Side-chain substitutions in a minibinder against NUDT14

The starting design is a 63-residue minibinder with two main helices, and the model cannot place it on its target with confidence. That target is the uridine diphosphate glucose pyrophosphatase NUDT14 from Polyneoptera. All structures and binding effects described here are computed, and none has been measured.

Target sequence: MHIILCTVRKNLPSRGKMDRVQEITLSSLCDSDFVKPFRMNYTQNGIEKIWDLIKIHNSVSIFIYNTTRNVLVFVKQFRPAVYLASIPEHDRGMKIDTSKYPPESGITLELCAGIVDKDLPLEEIARTEVLEECGYDVPVSKFERIIAYRSGIGVSGDKQTIFYTEVTDNMKVGEGGGNLEEGEFIEVVEMTIPEAKKYVDKGTVQSPGAFIFALFWFFQNKCTS

Starting binder sequence: LPEPKGIEKISPEMAALYFELADMLENGEATPQARRALRAALDYFGRRYGIKSPEHLRRKLRQ

The predicted pose of the binder on its target:
């Protein structure tokens, strides 16, 4: 029996919205390739100490300036960790009530970013992320390394590297939105420089410190007043 | 510039951002340009909220 549902209405998502998050449940983490907990036991100056640690991947982030239209290019996505952090512990049962805690509370504004899960030069990883998330094909030579630093220094100590790159409209070869085959749902967001300054001035923003730093780096080093 | 808000008006989210920026400055491998940008960001939010240092903010949050 053949209907043409799969050719007319395929059940594959066609860039669904990042806040279309449903059926949220929590379970114990028993075995993970991404988050590996450890307990370090050691003696420091005669004092026995225990530190619980989490091993996670290093990452790259990219601050993107479009010089054709003078806009900054960012991404929005749903971050489960940010969503969960906004929920009081007594409401963190096995199923989360999304009527009470809408998934929009986990939406962040961030730099284009990705994990370092391959033994490749970081600039090549950055190029891939910019292409997949934002749709720009940027030569690796156009990536400027701004900073490398240790994040989560009390828990994970993962290394984050931030790049800067400039793009033009003729470098855009796709829509972005993330790697659909890997289940990424990313929204490309453009801001003018005045809009970005106003965003920082709100006083409460759902953005990581790396995002805020990169904005100030850009204002100090790339803006001519 | 926005009017100063005072340290008692800082949200938990902004306090966390301030501490993250301070950690990047203390523990990052930064060029002089990046270090200057981190200081500029810390200065901006410090003036806006009356924060003298990360230690000052920690003491205030414990109160």
């Amino acid at each position: 029996m053949h209907i043409i549902l799969c050719t007319v209405r395929k059940n594959l998502p066609s860039r669904g919205k990042m806040d279309r998050v449903q059926e949220i449940t929590l379970s114990s983490l028993c075995d993970s390739d991404f988050v590996k907990p450890f307990r370090m036991n050691y003696t420091q100056n005669g004092i026995e100490k225990i530190w619980d640690l989490i091993k996670i991947h290093n990452s790259v982030s990219i601050f993107i300036y479009n010089t054709t239209r003078n806009v900054l290019v960012f991404v929005k996505q749903f971050r489960p960790a940010v969503y969960l952090a906004s929920i009081p512990e007594h409401d963190r049962g096995m199923k989360i009530d999304t009527s009470k805690y809408p998934p929009e509370s986990g939406i962040t504004l961030e730099l284009c970013a990705g994990i370092v899960d391959k033994d490749l030069p970081l600039e090549e990883i950055a190029r891939t992320e910019v292409l997949e998330e934002c749709g720009y094909d940027v030569p690796v030579s156009k990536f400027e390394r701004i900073i490398a630093y240790r994040s989560g220094i009390g828990v994970s100590g993962d290394k984050q590297t931030i790049f800067y790159t400039e793009v033009t409209d003729n470098m855009k070869v796709g829509e972005g939105g993330g790697n659909l085959e890997e289940g990424e749902f990313i929204e490309v967001v453009e801001m003018t420089i005045p809009e970005a300054k106003k965003y920082v001035d709100k006083g409460t923003v759902q953005s990581p410190g790396a995002f805020i730093f990169a904005l100030f780096w850009f204002f100090q080093n790339k803006c001519t007043s | 510039l926005p009017e100063p808000k005072g340290i008692e008006k800082i949200s938990p989210e902004m306090a966390a951002l301030y501490f993250e920026l301070a950690d990047m400055l203390e523990n990052g491998e930064a060029t002089p340009q990046a270090r200057r940008a981190l200081r500029a960001a810390l200065d901006y939010f410090g003036r806006r909220y009356g924060i003298k240092s990360p230690e000052h903010l920690r003491r205030k949050l414990r109160q």

Each design makes one substitution in the best design so far, initially the starting binder, and is compared with it.

Leu38→Val shortens a side chain in the binder's second helix, whose contacts are unknown at this stage. The design ranks worse. It has no reliable placement either, so contacts cannot explain the loss.

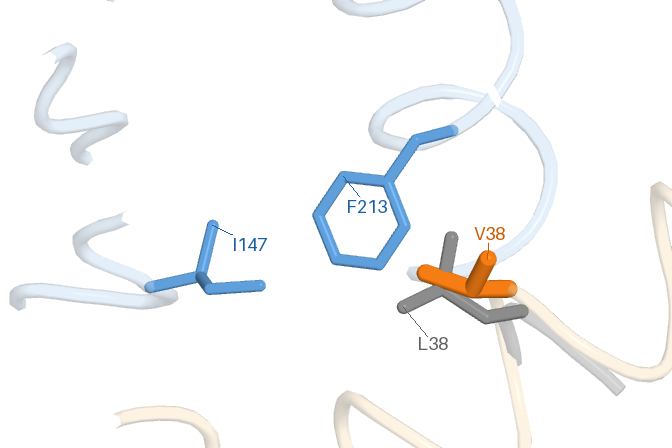
Leu38→Val near target Ile147 and Phe213, with the old side chain gray, the new one orange and target residues blue. Each close-up shows one of several predicted models, with close polar atoms joined by dashes; only those that persist from model to model count as bonds in the text.

Asp23→Ile replaces a first-helix acid, which has no assignable partner, with a hydrophobic residue. Predicted affinity is about the same. The isoleucine only grazes target Arg150 and Ile153, probably too lightly to matter, and is not kept.

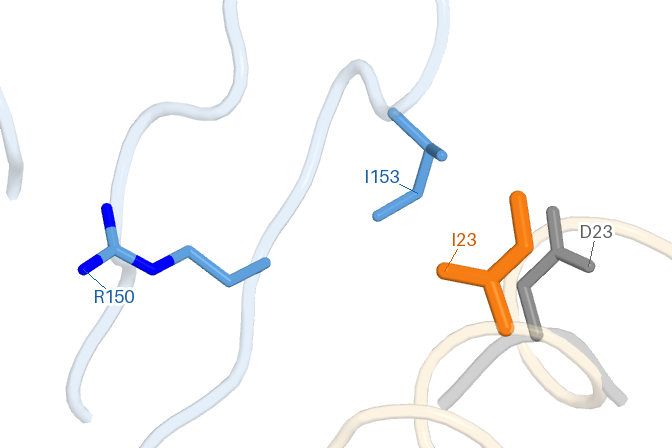
Asp23→Ile with target Arg150 and Ile153.

Ala30→Met lengthens a binder loop residue whose contacts are also unknown. The ranking hardly moves. The binder's placement remains uncertain, leaving nothing to interpret, and alanine stays.

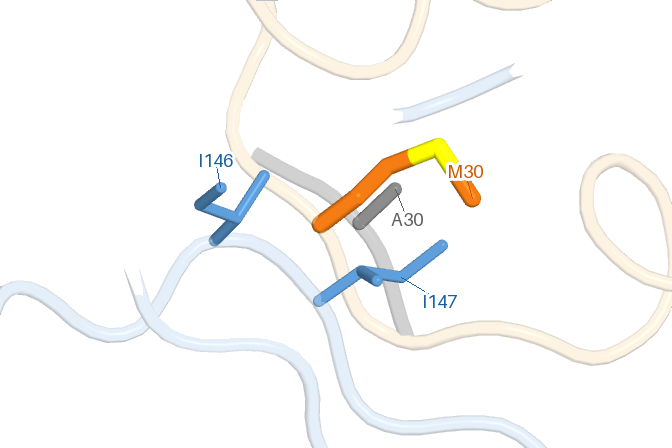
Ala30→Met with target Ile146 and Ile147.

Ala41→Ile adds branched bulk at a second-helix position with no established partners. It is predicted to impair binding. Without a dependable complex, the cause stays open.

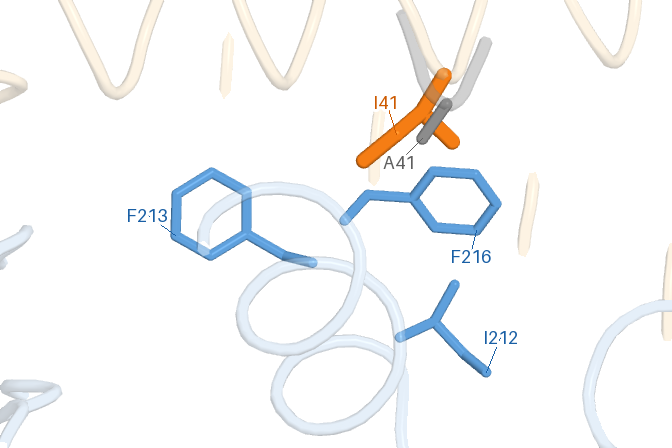
Ala41→Ile with target Ile212, Phe213 and Phe216.

Leu17→Ile moves a branch closer to the backbone in the first helix, where the leucine's contacts are undefined. The design ranks far better and becomes the best design so far. The binder now has a confident placement, with Ile17 against Gly209 and Ile212 of a target helix. Glycine leaves room on a helix surface, and isoleucine may fit that space better than leucine does.

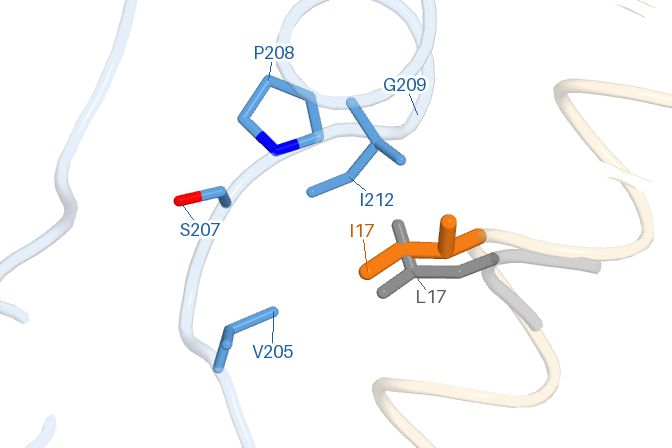
Leu17→Ile with target Val205, Ser207, Pro208, Gly209 and Ile212.

Ala37→Lys puts a long, charged side chain where the second helix rests against target Phe213 and Trp217. Predicted affinity is far lower, so alanine stays. The model can no longer settle on a placement, plausibly because lysine neither fits between the helices nor tolerates burial there.

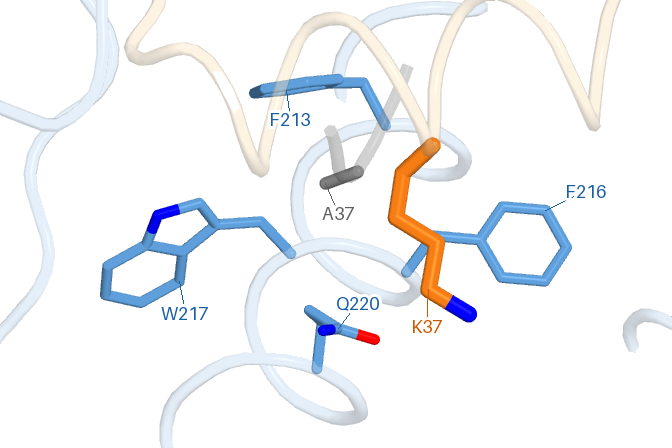
Ala37→Lys with target Phe213, Phe216, Trp217 and Gln220.

Ala34→Ser adds a hydroxyl to a second-helix residue that touches target Phe213. This is predicted to strengthen binding and is carried forward. Serine keeps that contact and hydrogen-bonds to the backbone of target Ile146, suggesting that it satisfies a polar group without crowding the ring. Elsewhere, binder Glu29 gains contact with target Ala148, while binder Met14 loses contact with target Thr204.

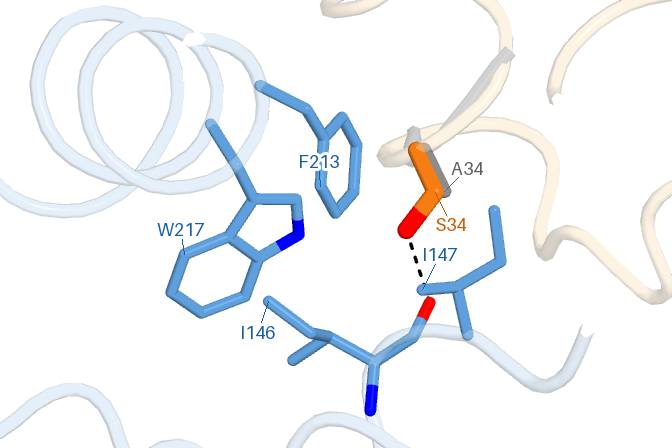
Ala34→Ser with target Ile146, Ile147, Phe213 and Trp217.

Arg48→Lys changes a second-helix residue that lies against target Asp201 and hydrogen-bonds to its backbone. The design ranks better, and lysine is kept. It preserves the hydrogen bond and forms a salt bridge with Asp201, perhaps because the shorter side chain positions its charge better. Other shifts may contribute: binder Leu1 gains target Lys197 and Phe216, and binder Phe45 gains target Val200, although binder Pro2 leaves Asp201.

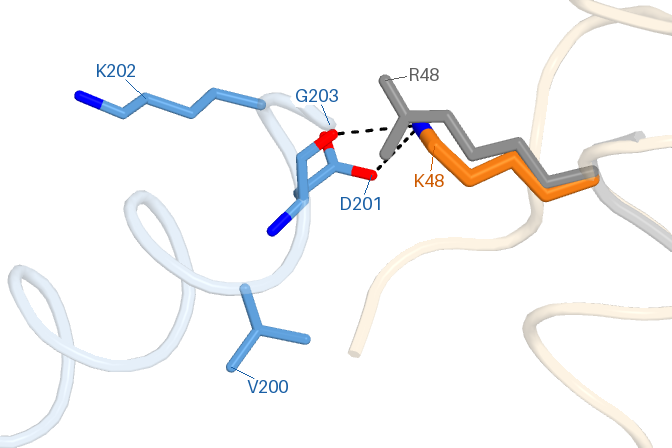
Arg48→Lys with target Val200, Asp201, Lys202 and Gly203.

Ala37→His introduces a polar ring where alanine now nestles among target Phe213, Phe216 and Trp217. By the model, this design is far less likely to bind, and it is dropped. Confident placement is lost, as it was with lysine. Since histidine is usually uncharged, bulk or polarity is a likelier shared cause than charge alone.

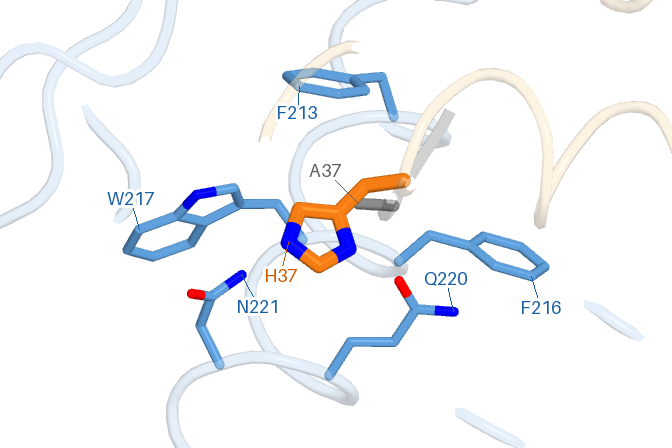
Ala37→His with target Phe213, Phe216, Trp217, Gln220 and Asn221.

Glu20→Gln neutralizes a first-helix residue that hydrogen-bonds to target Tyr149 and to the backbone of target Gly209, against which it also lies. Predicted binding is essentially unchanged, and glutamate stays. Glutamine retains both Gly209 contacts but loses the Tyr149 bond, so neither that bond nor the charge appears essential.

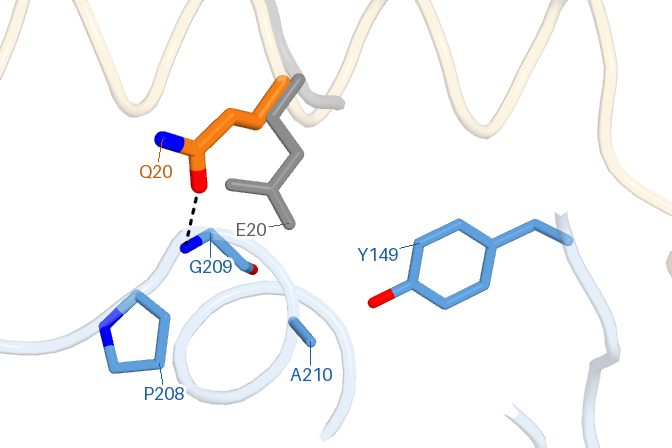
Glu20→Gln with target Tyr149, Pro208, Gly209 and Ala210.

Met24→Leu alters a first-helix residue that touches target Ile147, Tyr149, Ala210 and Phe213. The design ranks about the same and is not adopted. Leucine reaches all of these but Ala210, and binder Glu20 loses its bond to Tyr149. Either hydrophobic side chain seems to cover this patch adequately.

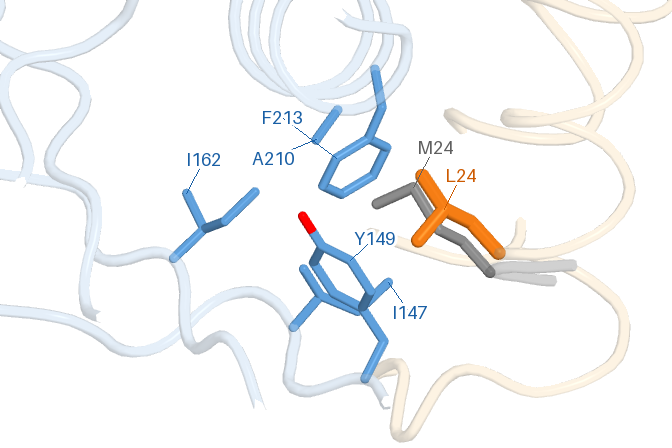
Met24→Leu with target Ile147, Tyr149, Ile162, Ala210 and Phe213.

Leu38→Val is tried again, now in a binder whose leucine contacts target Phe213. It is predicted to weaken binding, and leucine stays. Valine still touches the ring, so the contacts alone do not explain the result. Its shorter reach or lower helix propensity could account for the loss in both backgrounds.

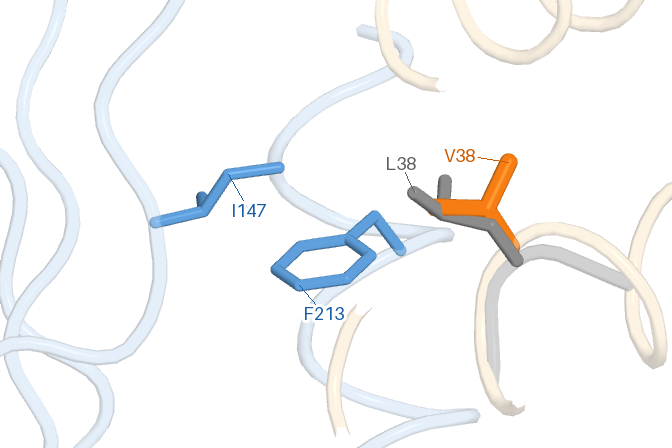
Leu38→Val with target Ile147 and Phe213.

Gln33→Glu adds a negative charge early in the second helix, where glutamine meets target Asn221. Predicted affinity stays level, and glutamine is retained. Glutamate, with nearly the same shape, makes the same contact, which suggests that charge matters little here.

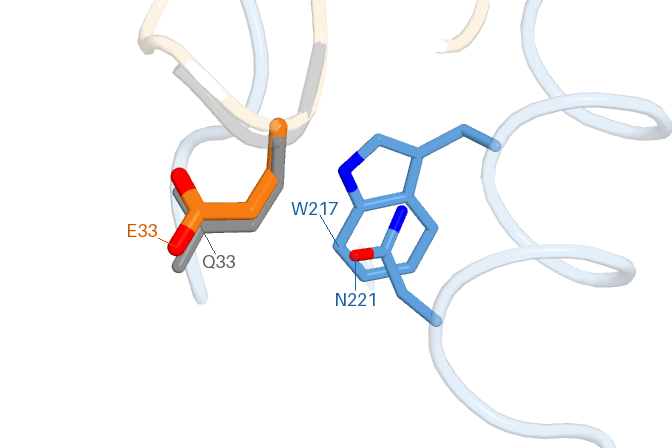
Gln33→Glu with target Trp217 and Asn221.

Phe45→Tyr adds a hydroxyl to a second-helix ring lying against target Val200, Ile212 and Phe216. The substitution is predicted to improve binding and is carried forward. Tyrosine still rests on Ile212 and Phe216, while its contact with Val200 becomes a hydrogen bond to the backbone. That polar anchor probably helps, as may the contacts that binder Glu13 and Met14 gain with target Thr204, the former a hydrogen bond.

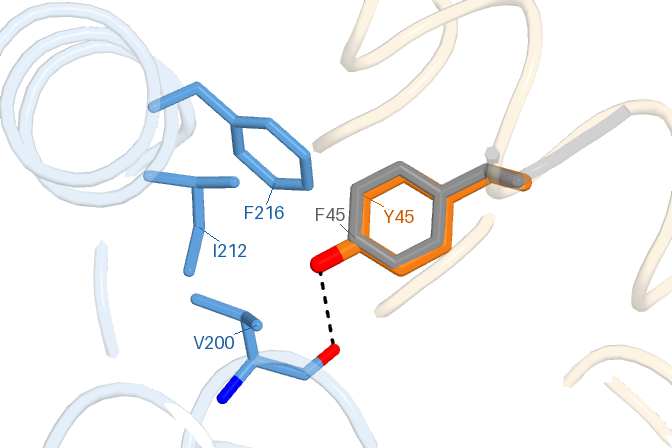
Phe45→Tyr with target Val200, Ile212 and Phe216.

Asn27→Ser shortens a first-helix residue that just brushes target Ile153. There is no appreciable change in rank, so asparagine stays. Serine makes an equally faint contact with target Arg150, as might be expected at the rim of an interface.

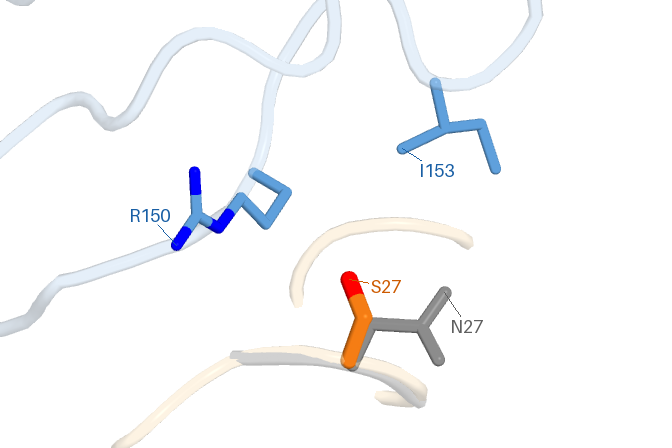
Asn27→Ser with target Arg150 and Ile153.

Gln33→Glu is repeated with binder Tyr45 in place and the glutamine still against target Asn221. Predicted binding is again about the same, and the substitution is left out. The Asn221 contact persists, consistent with a position that accepts either amide or acid.

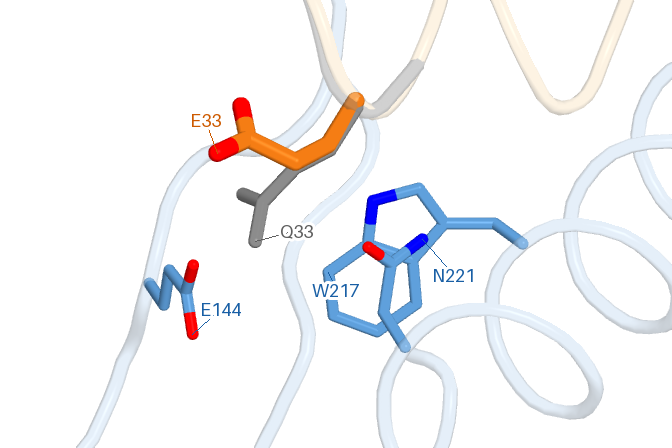
Gln33→Glu with target Glu144, Trp217 and Asn221.

The best design overall carries Leu17→Ile + Ala34→Ser + Phe45→Tyr + Arg48→Lys. It ranks far better than the start, and its interface is predicted with confidence.

Final binder sequence: LPEPKGIEKISPEMAAIYFELADMLENGEATPQSRRALRAALDYYGRKYGIKSPEHLRRKLRQ

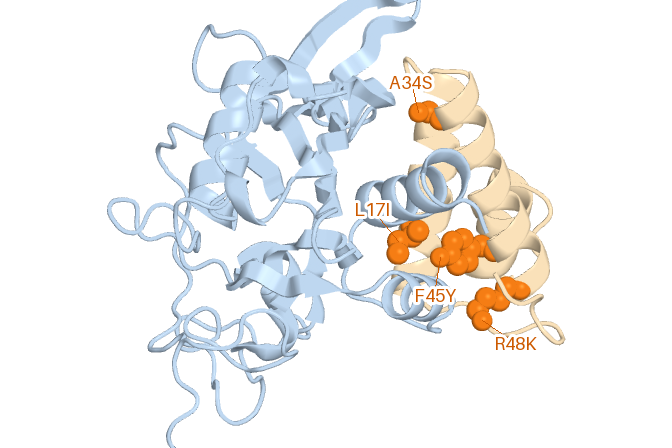
The final complex, with the target pale blue, the binder pale orange and the side chains that differ from the start as orange spheres.

The predictions favor a binder that lays a close-fitting hydrophobic face along the target helix bearing Gly209, Ile212, Phe213, Phe216 and Trp217. Target Phe213 is central, contacted by binder Leu21, Met24, Ser34, Ala37 and Leu38. On the binder, they prefer isoleucine to leucine at 17 and leucine to valine at 38, while accepting methionine or leucine at 24. They favor alanine at 37, where lysine and histidine are the clearest choices to avoid. Alanine is also preferred at 41, facing target Phe216, though isoleucine was tried there only in the starting design.

Around this core, the predictions favor polar groups that reach the target's backbone: binder Ser34 to target Ile146, binder Tyr45 to target Val200, and binder Lys48 to target Asp201, with which it also pairs its charge. The substitutions tried at binder positions 20, 23, 27, 30 and 33 make little predicted difference, although 23 and 30 were tested only before the binder had a confident placement.